# Designing a minibinder against a bacterial response regulator receiver

The target is a bacterial response regulator receiver.

Target sequence: MNKEVLAAVSDMIFAAKINGAATQAEVNVTFVKSLEKLIERATNLTPKLIILDLNNPRFDSITAIKELKSNQALCAIPIVGFLSHVQVELRRQAQEIGCDVTIPRSQFNTNLVDILSGQYPSQKTK

Starting binder: SEEEFKKIAKELIRRFAEKNDIEITEEEVEEEVRKLRRYFENENGDASEESVVKLKKIFFPFQ

In silico complex, binder last:
Amino acid sequence: MNKEVLAAVSDMIFAAKINGAATQAEVNVTFVKSLEKLIERATNLTPKLIILDLNNPRFDSITAIKELKSNQALCAIPIVGFLSHVQVELRRQAQEIGCDVTIPRSQFNTNLVDILSGQYPSQKTK
Amino acid sequence: SEEEFKKIAKELIRRFAEKNDIEITEEEVEEEVRKLRRYFENENGDASEESVVKLKKIFFPFQ
């Protein structure tokens, strides 16, 4: 069973919380800080899930989604992006280019164990 | 103490980064310490020894 999760997040407190929740979800999380490392790790680990902080000021998440979805070896990996709920245009852009799940940062934080386990909050109803 | 909080926070950040193969510069460590201070700064003095205990549990909950 694939237990590998790959995450690009903006701060260490949040990374630590993800790592703690990973134990409960029985997954292994690998963290990256650059697009180059994201693609390298995704290729080597073949993770079941990629998590992106869409508000990360030092990581171009839009380009990352495009590159992941255009790579035939990687395009099937689900991408969960989280962001501030007020960035409606960014959310729409991410969805258009292929981000599989977009959720508010607060909802991501509340549902972290479930998300790491592959159970995403509903996207179809409000 | 403030200086003790900073020393512990830096150590925890470096250990977490090293354990998880996260490249981090000393300037980035300083920025993460500032974020940690804001995270624990509430009204009325929660920034000291209780914050250190909570900080350790966040980064290394199994130790």

All structures and binding outcomes described here are computed predictions, not experimental measurements.

## Round 1: Positions 16 and 17

Helix 1 of the binder receives two replacements, F to L at position 16 and A to F at position 17. Binder F16 rests against target M12, A15, A16 and N19, while binder A17 only grazes M12.

The variant is a poorer predicted binder and is dropped. It cannot be placed reliably on the target. Loss of the ring at 16, crowding at 17, or both could be responsible.

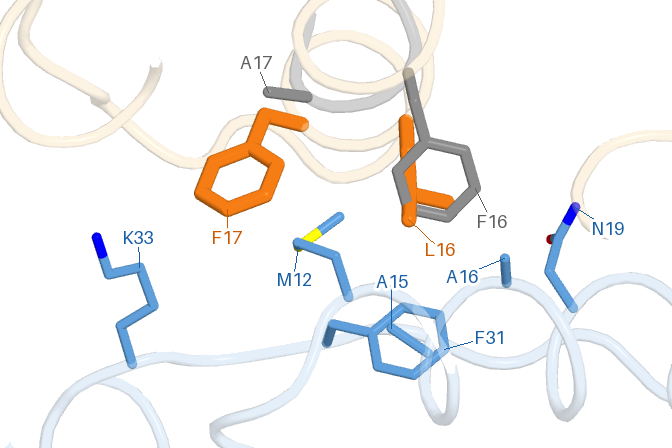
F to L at position 16 and A to F at position 17, with old side chains gray, new ones orange, and target M12, A15, A16, N19, F31 and K33 blue. These views use one predicted model apiece and draw its polar contacts as dashes; some don't hold up in repeat predictions, and the text doesn't count them.

## Round 2: Positions 24 and 58

The replacements are I to L at position 24, in a loop, and I to L at position 58, in helix 3. Binder I24 scarcely reaches target M12 and K33, and binder I58 only brushes target I13 and A16.

The calculation favors the pair, and this design becomes the parent sequence. Binder L24 now packs against target M12, and L58 against target A16. Leucine's different branching probably reaches these nonpolar side chains better, though neither replacement can be credited alone.

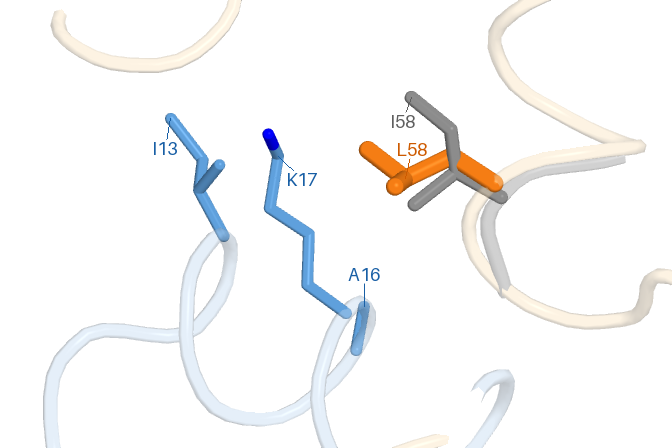
I to L at position 58, with target I13, A16 and K17.

## Round 3: Positions 16 and 35

Next come F to Q at position 16 and K to E at position 35. Binder F16 covers target M12, A15, A16 and N19, and K35, in helix 2, forms a salt bridge with target D11.

The variant is strongly disfavored by the calculation, so the parent sequence stays. No dependable binding arrangement emerges. Plausibly, a polar amide suits the largely nonpolar patch poorly, and glutamate repels target D11.

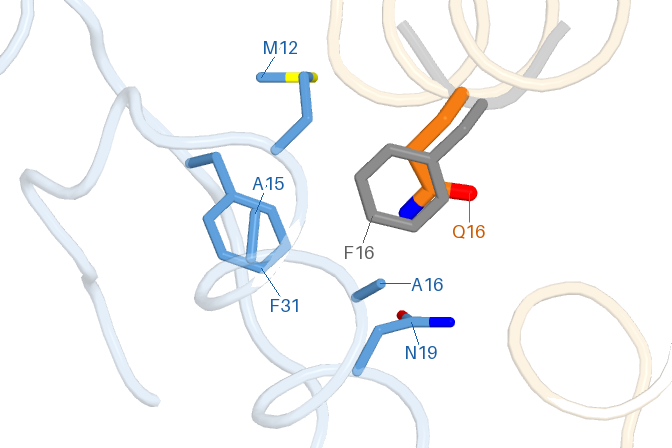
F to Q at position 16, overlaid on the parent's pose, with target M12, A15, A16, N19 and F31.

## Round 4: Position 43

The replacement is E to V at position 43, a helix 2 site with no persistent target contact.

The modelled interaction is essentially unchanged, and E43 stays. Valine does not engage the target either, which probably explains why removing this charge matters little.

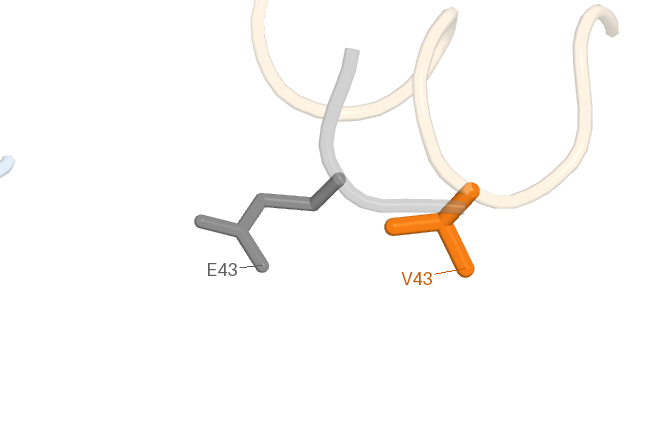
E to V at position 43, with the old binder overlaid on the new pose and no target residue nearby.

## Round 5: Positions 20 and 28

This round combines N to Y at position 20, in helix 1, with E to Q at position 28, in helix 2. Binder N20 lies against target F31, and E28 forms salt bridges with target K33 and R58.

The modelled interaction gets weaker, and neither replacement is kept. Binder Y20 packs against target F31 and N19 and hydrogen bonds to N19, but Q28 only skims target R58. The lost charge pairing may outweigh tyrosine's added contacts, although this round cannot separate the effects.

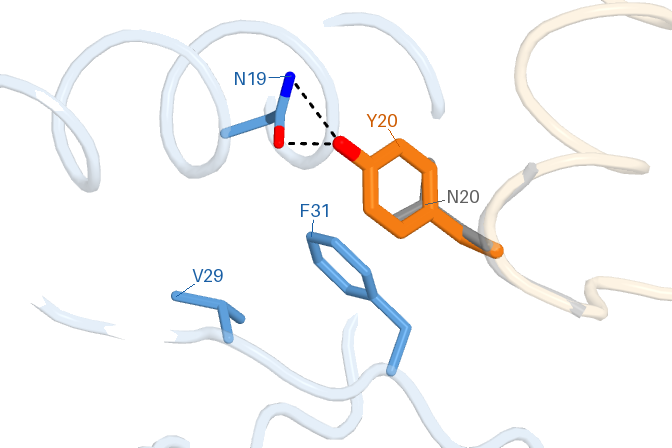
N to Y at position 20, with target N19, V29 and F31.

## Round 6: Positions 20 and 46

Here N to L at position 20 accompanies D to S at position 46. Binder N20 touches target F31, while D46, in a binder loop, has no regular partner on the target.

The pair is predicted to be tolerated, without gain, and is not adopted. Leucine keeps the contact with target F31 and serine makes none, suggesting that this packing does not require an amide.

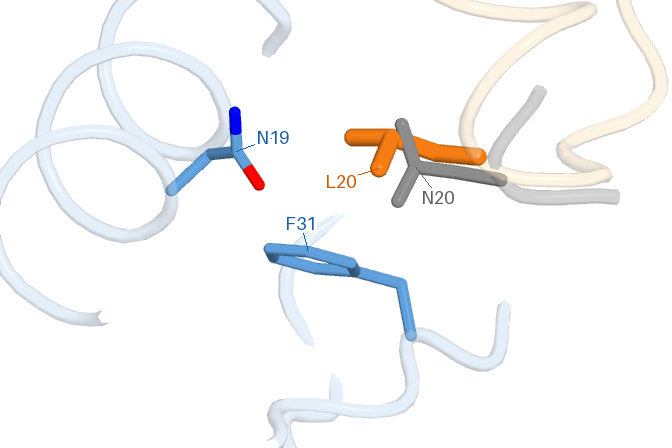
N to L at position 20, with target N19 and F31.

## Round 7: Position 51

In helix 3, S to A at position 51 removes a hydroxyl from a residue with no lasting target contact.

The calculation has no real preference, and S51 remains. Alanine likewise stays out of the interface, the likely reason for the neutral result.

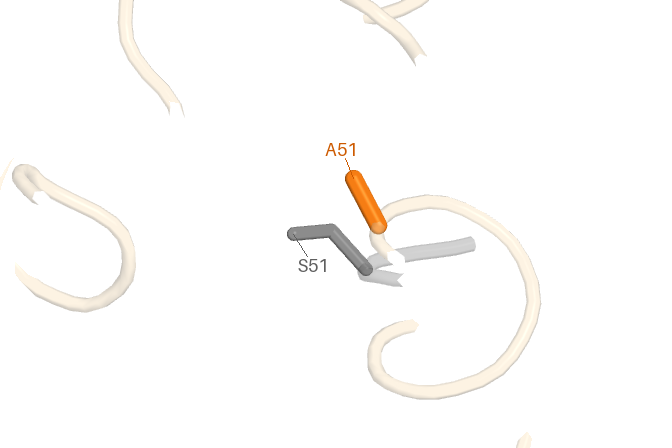
S to A at position 51, with no target residue close enough to show.

## Round 8: Position 32

The replacement is E to V at position 32, in helix 2. Binder E32 packs against target M12 and hydrogen bonds to its backbone, but sits near the likewise negative target D11.

Predicted binding stays about level, and the parent sequence is retained. Valine still touches target M12 but loses the hydrogen bond, and binder F59 loses its M12 contact. Relief of charge repulsion may roughly offset these losses.

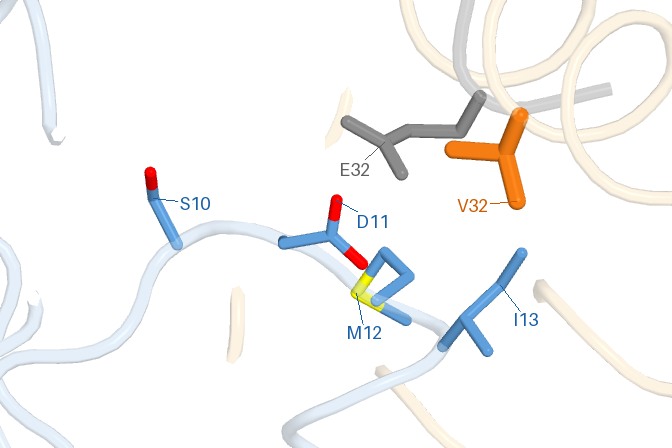
E to V at position 32, with target S10, D11, M12 and I13.

## Round 9: Position 32

With E to N at position 32, an amide replaces the same carboxylate, which bonds to the backbone of target M12 and lies close to target D11.

This is a better predicted binder and becomes the parent sequence. Asparagine preserves the hydrogen bond and the packing with target M12. It probably succeeds by removing the repulsion without sacrificing the bond that valine cannot make.

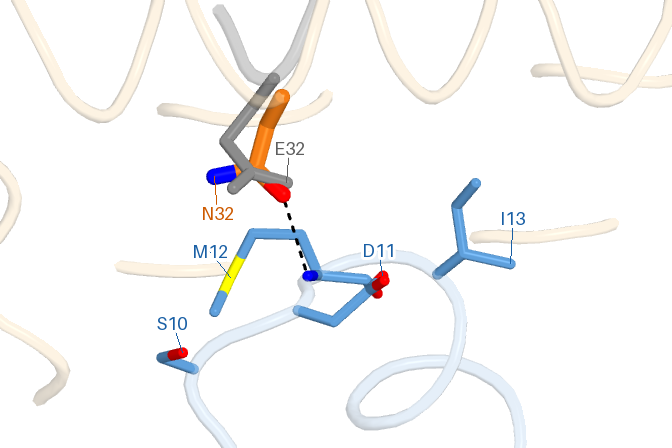
E to N at position 32, with target S10, D11, M12 and I13.

## Round 10: Position 36

One turn along helix 2, L to V at position 36 shortens a side chain that leans on target I13.

The replacement is predicted to be advantageous and is carried forward. Valine still meets target I13, and binder L58 now packs there too. The smaller side chain may let helices 2 and 3 settle more closely around that isoleucine.

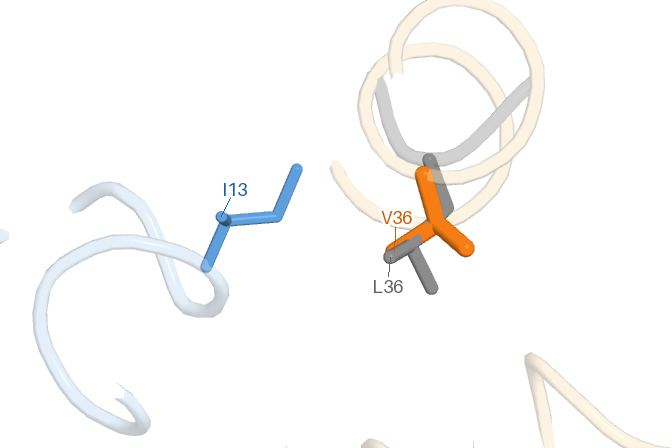
L to V at position 36, with target I13.

## Round 11: Position 39

The replacement is Y to H at position 39, in helix 2. Binder Y39 lies against target I13 and K17 and hydrogen bonds to K17.

The modelled interaction is about as strong as before, and Y39 stays. Histidine retains only the contact with target I13, while a salt bridge appears between binder E27 and target R58. Either this compensates, or the contacts with target K17 contribute little.

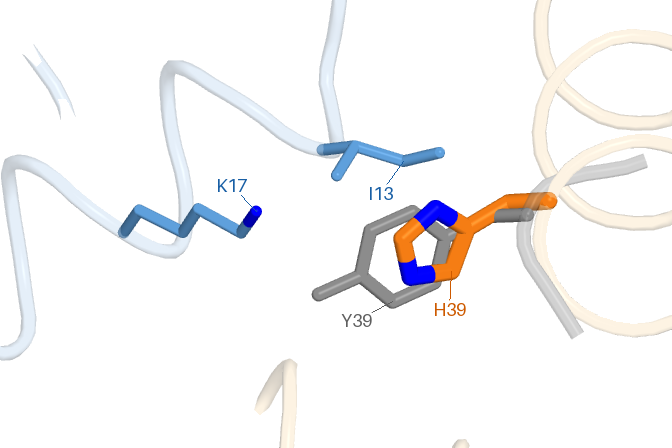
Y to H at position 39, with target I13 and K17.

## Round 12: Position 59

In helix 3, F to A at position 59 replaces a ring that packs against target M12 and A16.

The result is a far poorer predicted binder and is discarded. Its placement on the target is uncertain. A methyl group presumably cannot fill the ring's space, leaving nonpolar target surface uncovered and perhaps loosening the binder's own core.

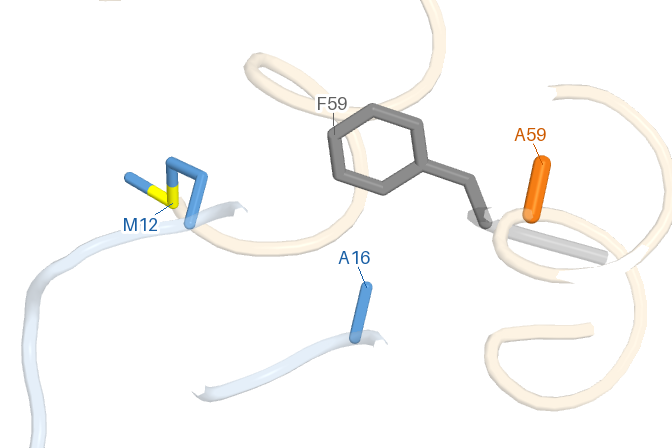
F to A at position 59, with target M12 and A16.

## Round 13: Position 28

The replacement E to R at position 28 reverses the charge of a residue that pairs with target K33 and R58.

It is predicted to be severely damaging, and E28 is kept. Arginine hydrogen bonds to target S10 but lies near the positive target R58. The binder shifts, losing the backbone hydrogen bond from its E23 to target K33 and the salt bridge from its E31 to target R58. Together with round 5, this suggests that the site needs a negative charge.

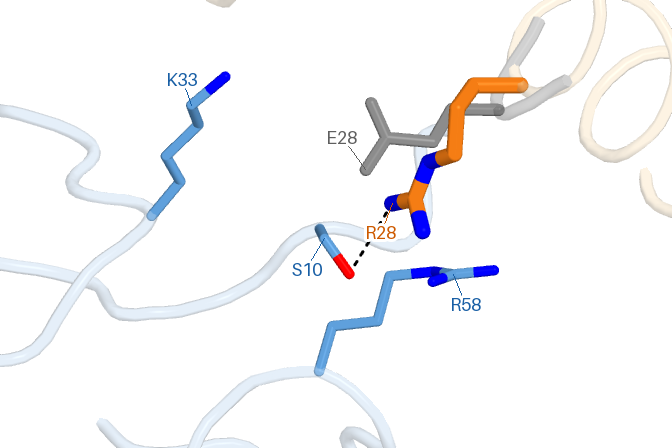
E to R at position 28, with target S10, K33 and R58.

## Round 14: Position 16

The sole replacement is F to A at position 16, where the ring contacts target M12, A15, A16 and N19.

The calculation disfavors it, and F16 stays. The new alanine hardly reaches target M12, and binder F62 leaves target T23. Other contacts appear: binder A17 with target M12, binder E27 with target R58, and binder N32 with the backbone of target S10. These apparently cannot make up for the ring's broad coverage, consistent with rounds 1 and 3.

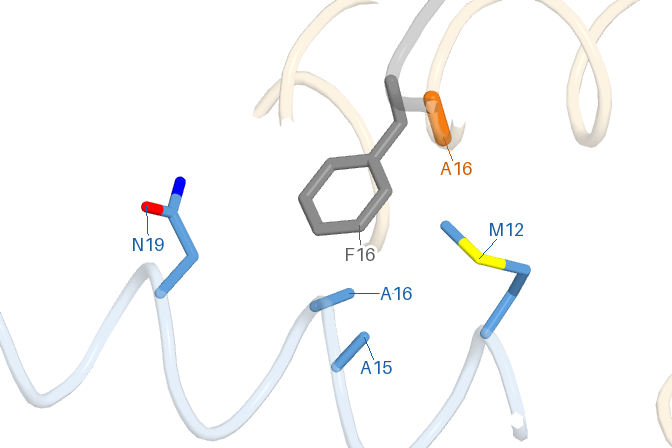
F to A at position 16, with target M12, A15, A16 and N19.

## Round 15: Positions 10 and 35

This round pairs K to R at position 10, in helix 1, with K to R at position 35. Binder K10 has no sustained target contact, while K35 forms a salt bridge with target D11.

The modelled interaction gets stronger, and both replacements enter the parent sequence. Binder R10 remains out of contact, while R35 packs against target D11 and hydrogen bonds to the backbone of target S10. Binder E27 gains a salt bridge with target R58, and binder Y39 stops packing against target K17. Arginine's reach and broad hydrogen-bonding group at 35 offer a plausible explanation, but that replacement is not tested alone.

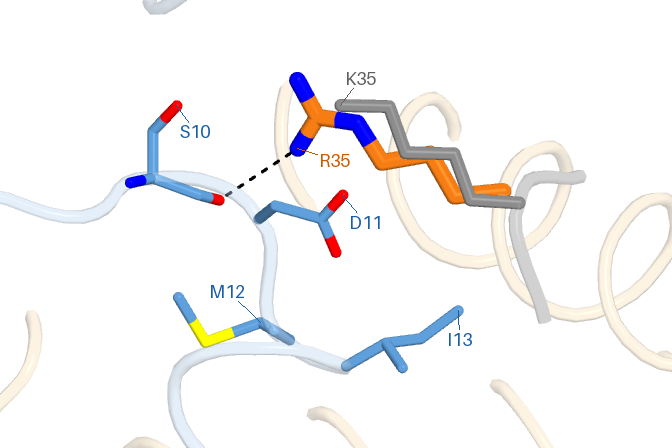
K to R at position 35, with target S10, D11, M12 and I13.

## Round 16: Position 32

The replacement is N to M at position 32, where asparagine touches target M12 and hydrogen bonds to its backbone.

The modelled interaction gets much weaker, so N32 is retained. Methionine packs against target M12 without the hydrogen bond. Binder I13, F16 and R35 gain contacts with target M12, F31 and I13, respectively, but binder I22 and L24 lose target M12, and binder E27 loses target R58. Valine also lacks the bond yet is tolerated in place of glutamate, so methionine's length probably adds to the harm by disturbing neighboring packing.

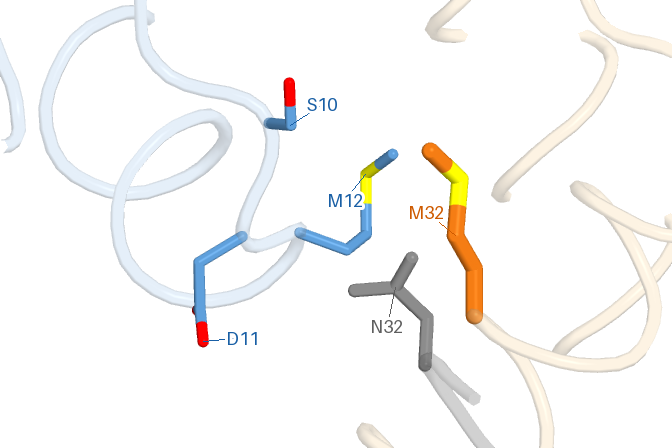
N to M at position 32, with target S10, D11 and M12.

## Round 17: Position 27

In helix 2, E to D at position 27 shortens an acidic side chain that forms a salt bridge with target R58.

The replacement is predicted to be neutral and is not adopted. Aspartate makes only marginal contact with target R58. This bridge comes and goes among the variants, so it is probably a minor contributor.

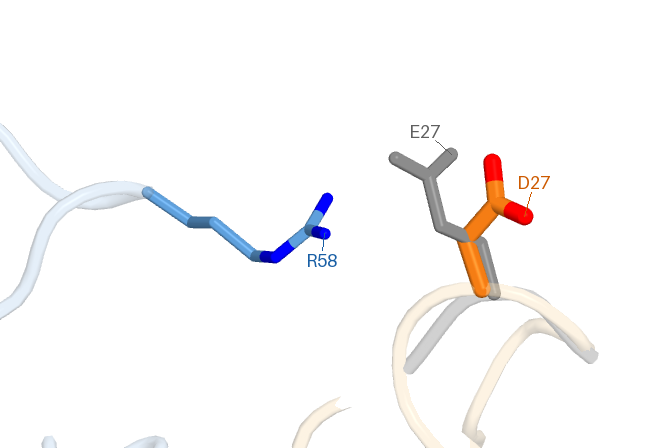
E to D at position 27, with target R58.

## What this target wants from a binder

The best design comes from round 15 and carries R10, L24, N32, R35, V36 and L58. It is a far better predicted binder than the start, with a confidently modelled interface.

Final binder: SEEEFKKIARELIRRFAEKNDIELTEEEVEENVRRVRRYFENENGDASEESVVKLKKLFFPFQ

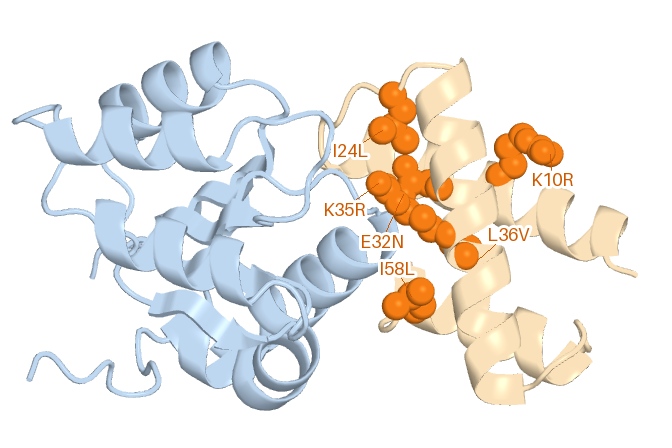
The final complex, with the target pale blue, the binder pale orange, and side chains that differ from the start as orange spheres.

The predictions favor a close nonpolar fit around target M12, I13 and A16. Binder F16 and F59 supply large rings, and position 36 does better with valine than leucine. Leucines at 24 and 58 are favored as a pair.

Beside target D11, the calculation prefers a compact, neutral hydrogen-bonding residue, asparagine, at binder position 32. Arginine at 35 is favored too, though tested only alongside arginine at 10. Facing target K33 and R58, the preference is for an acid at binder position 28. The replacements tried at 27, 39, 43, 46 and 51, and leucine at 20, make little predicted difference.

The predictions argue against shrinking the rings at 16 or 59, putting a long nonpolar side chain at 32, or facing a target charge with a like charge, most clearly at 28.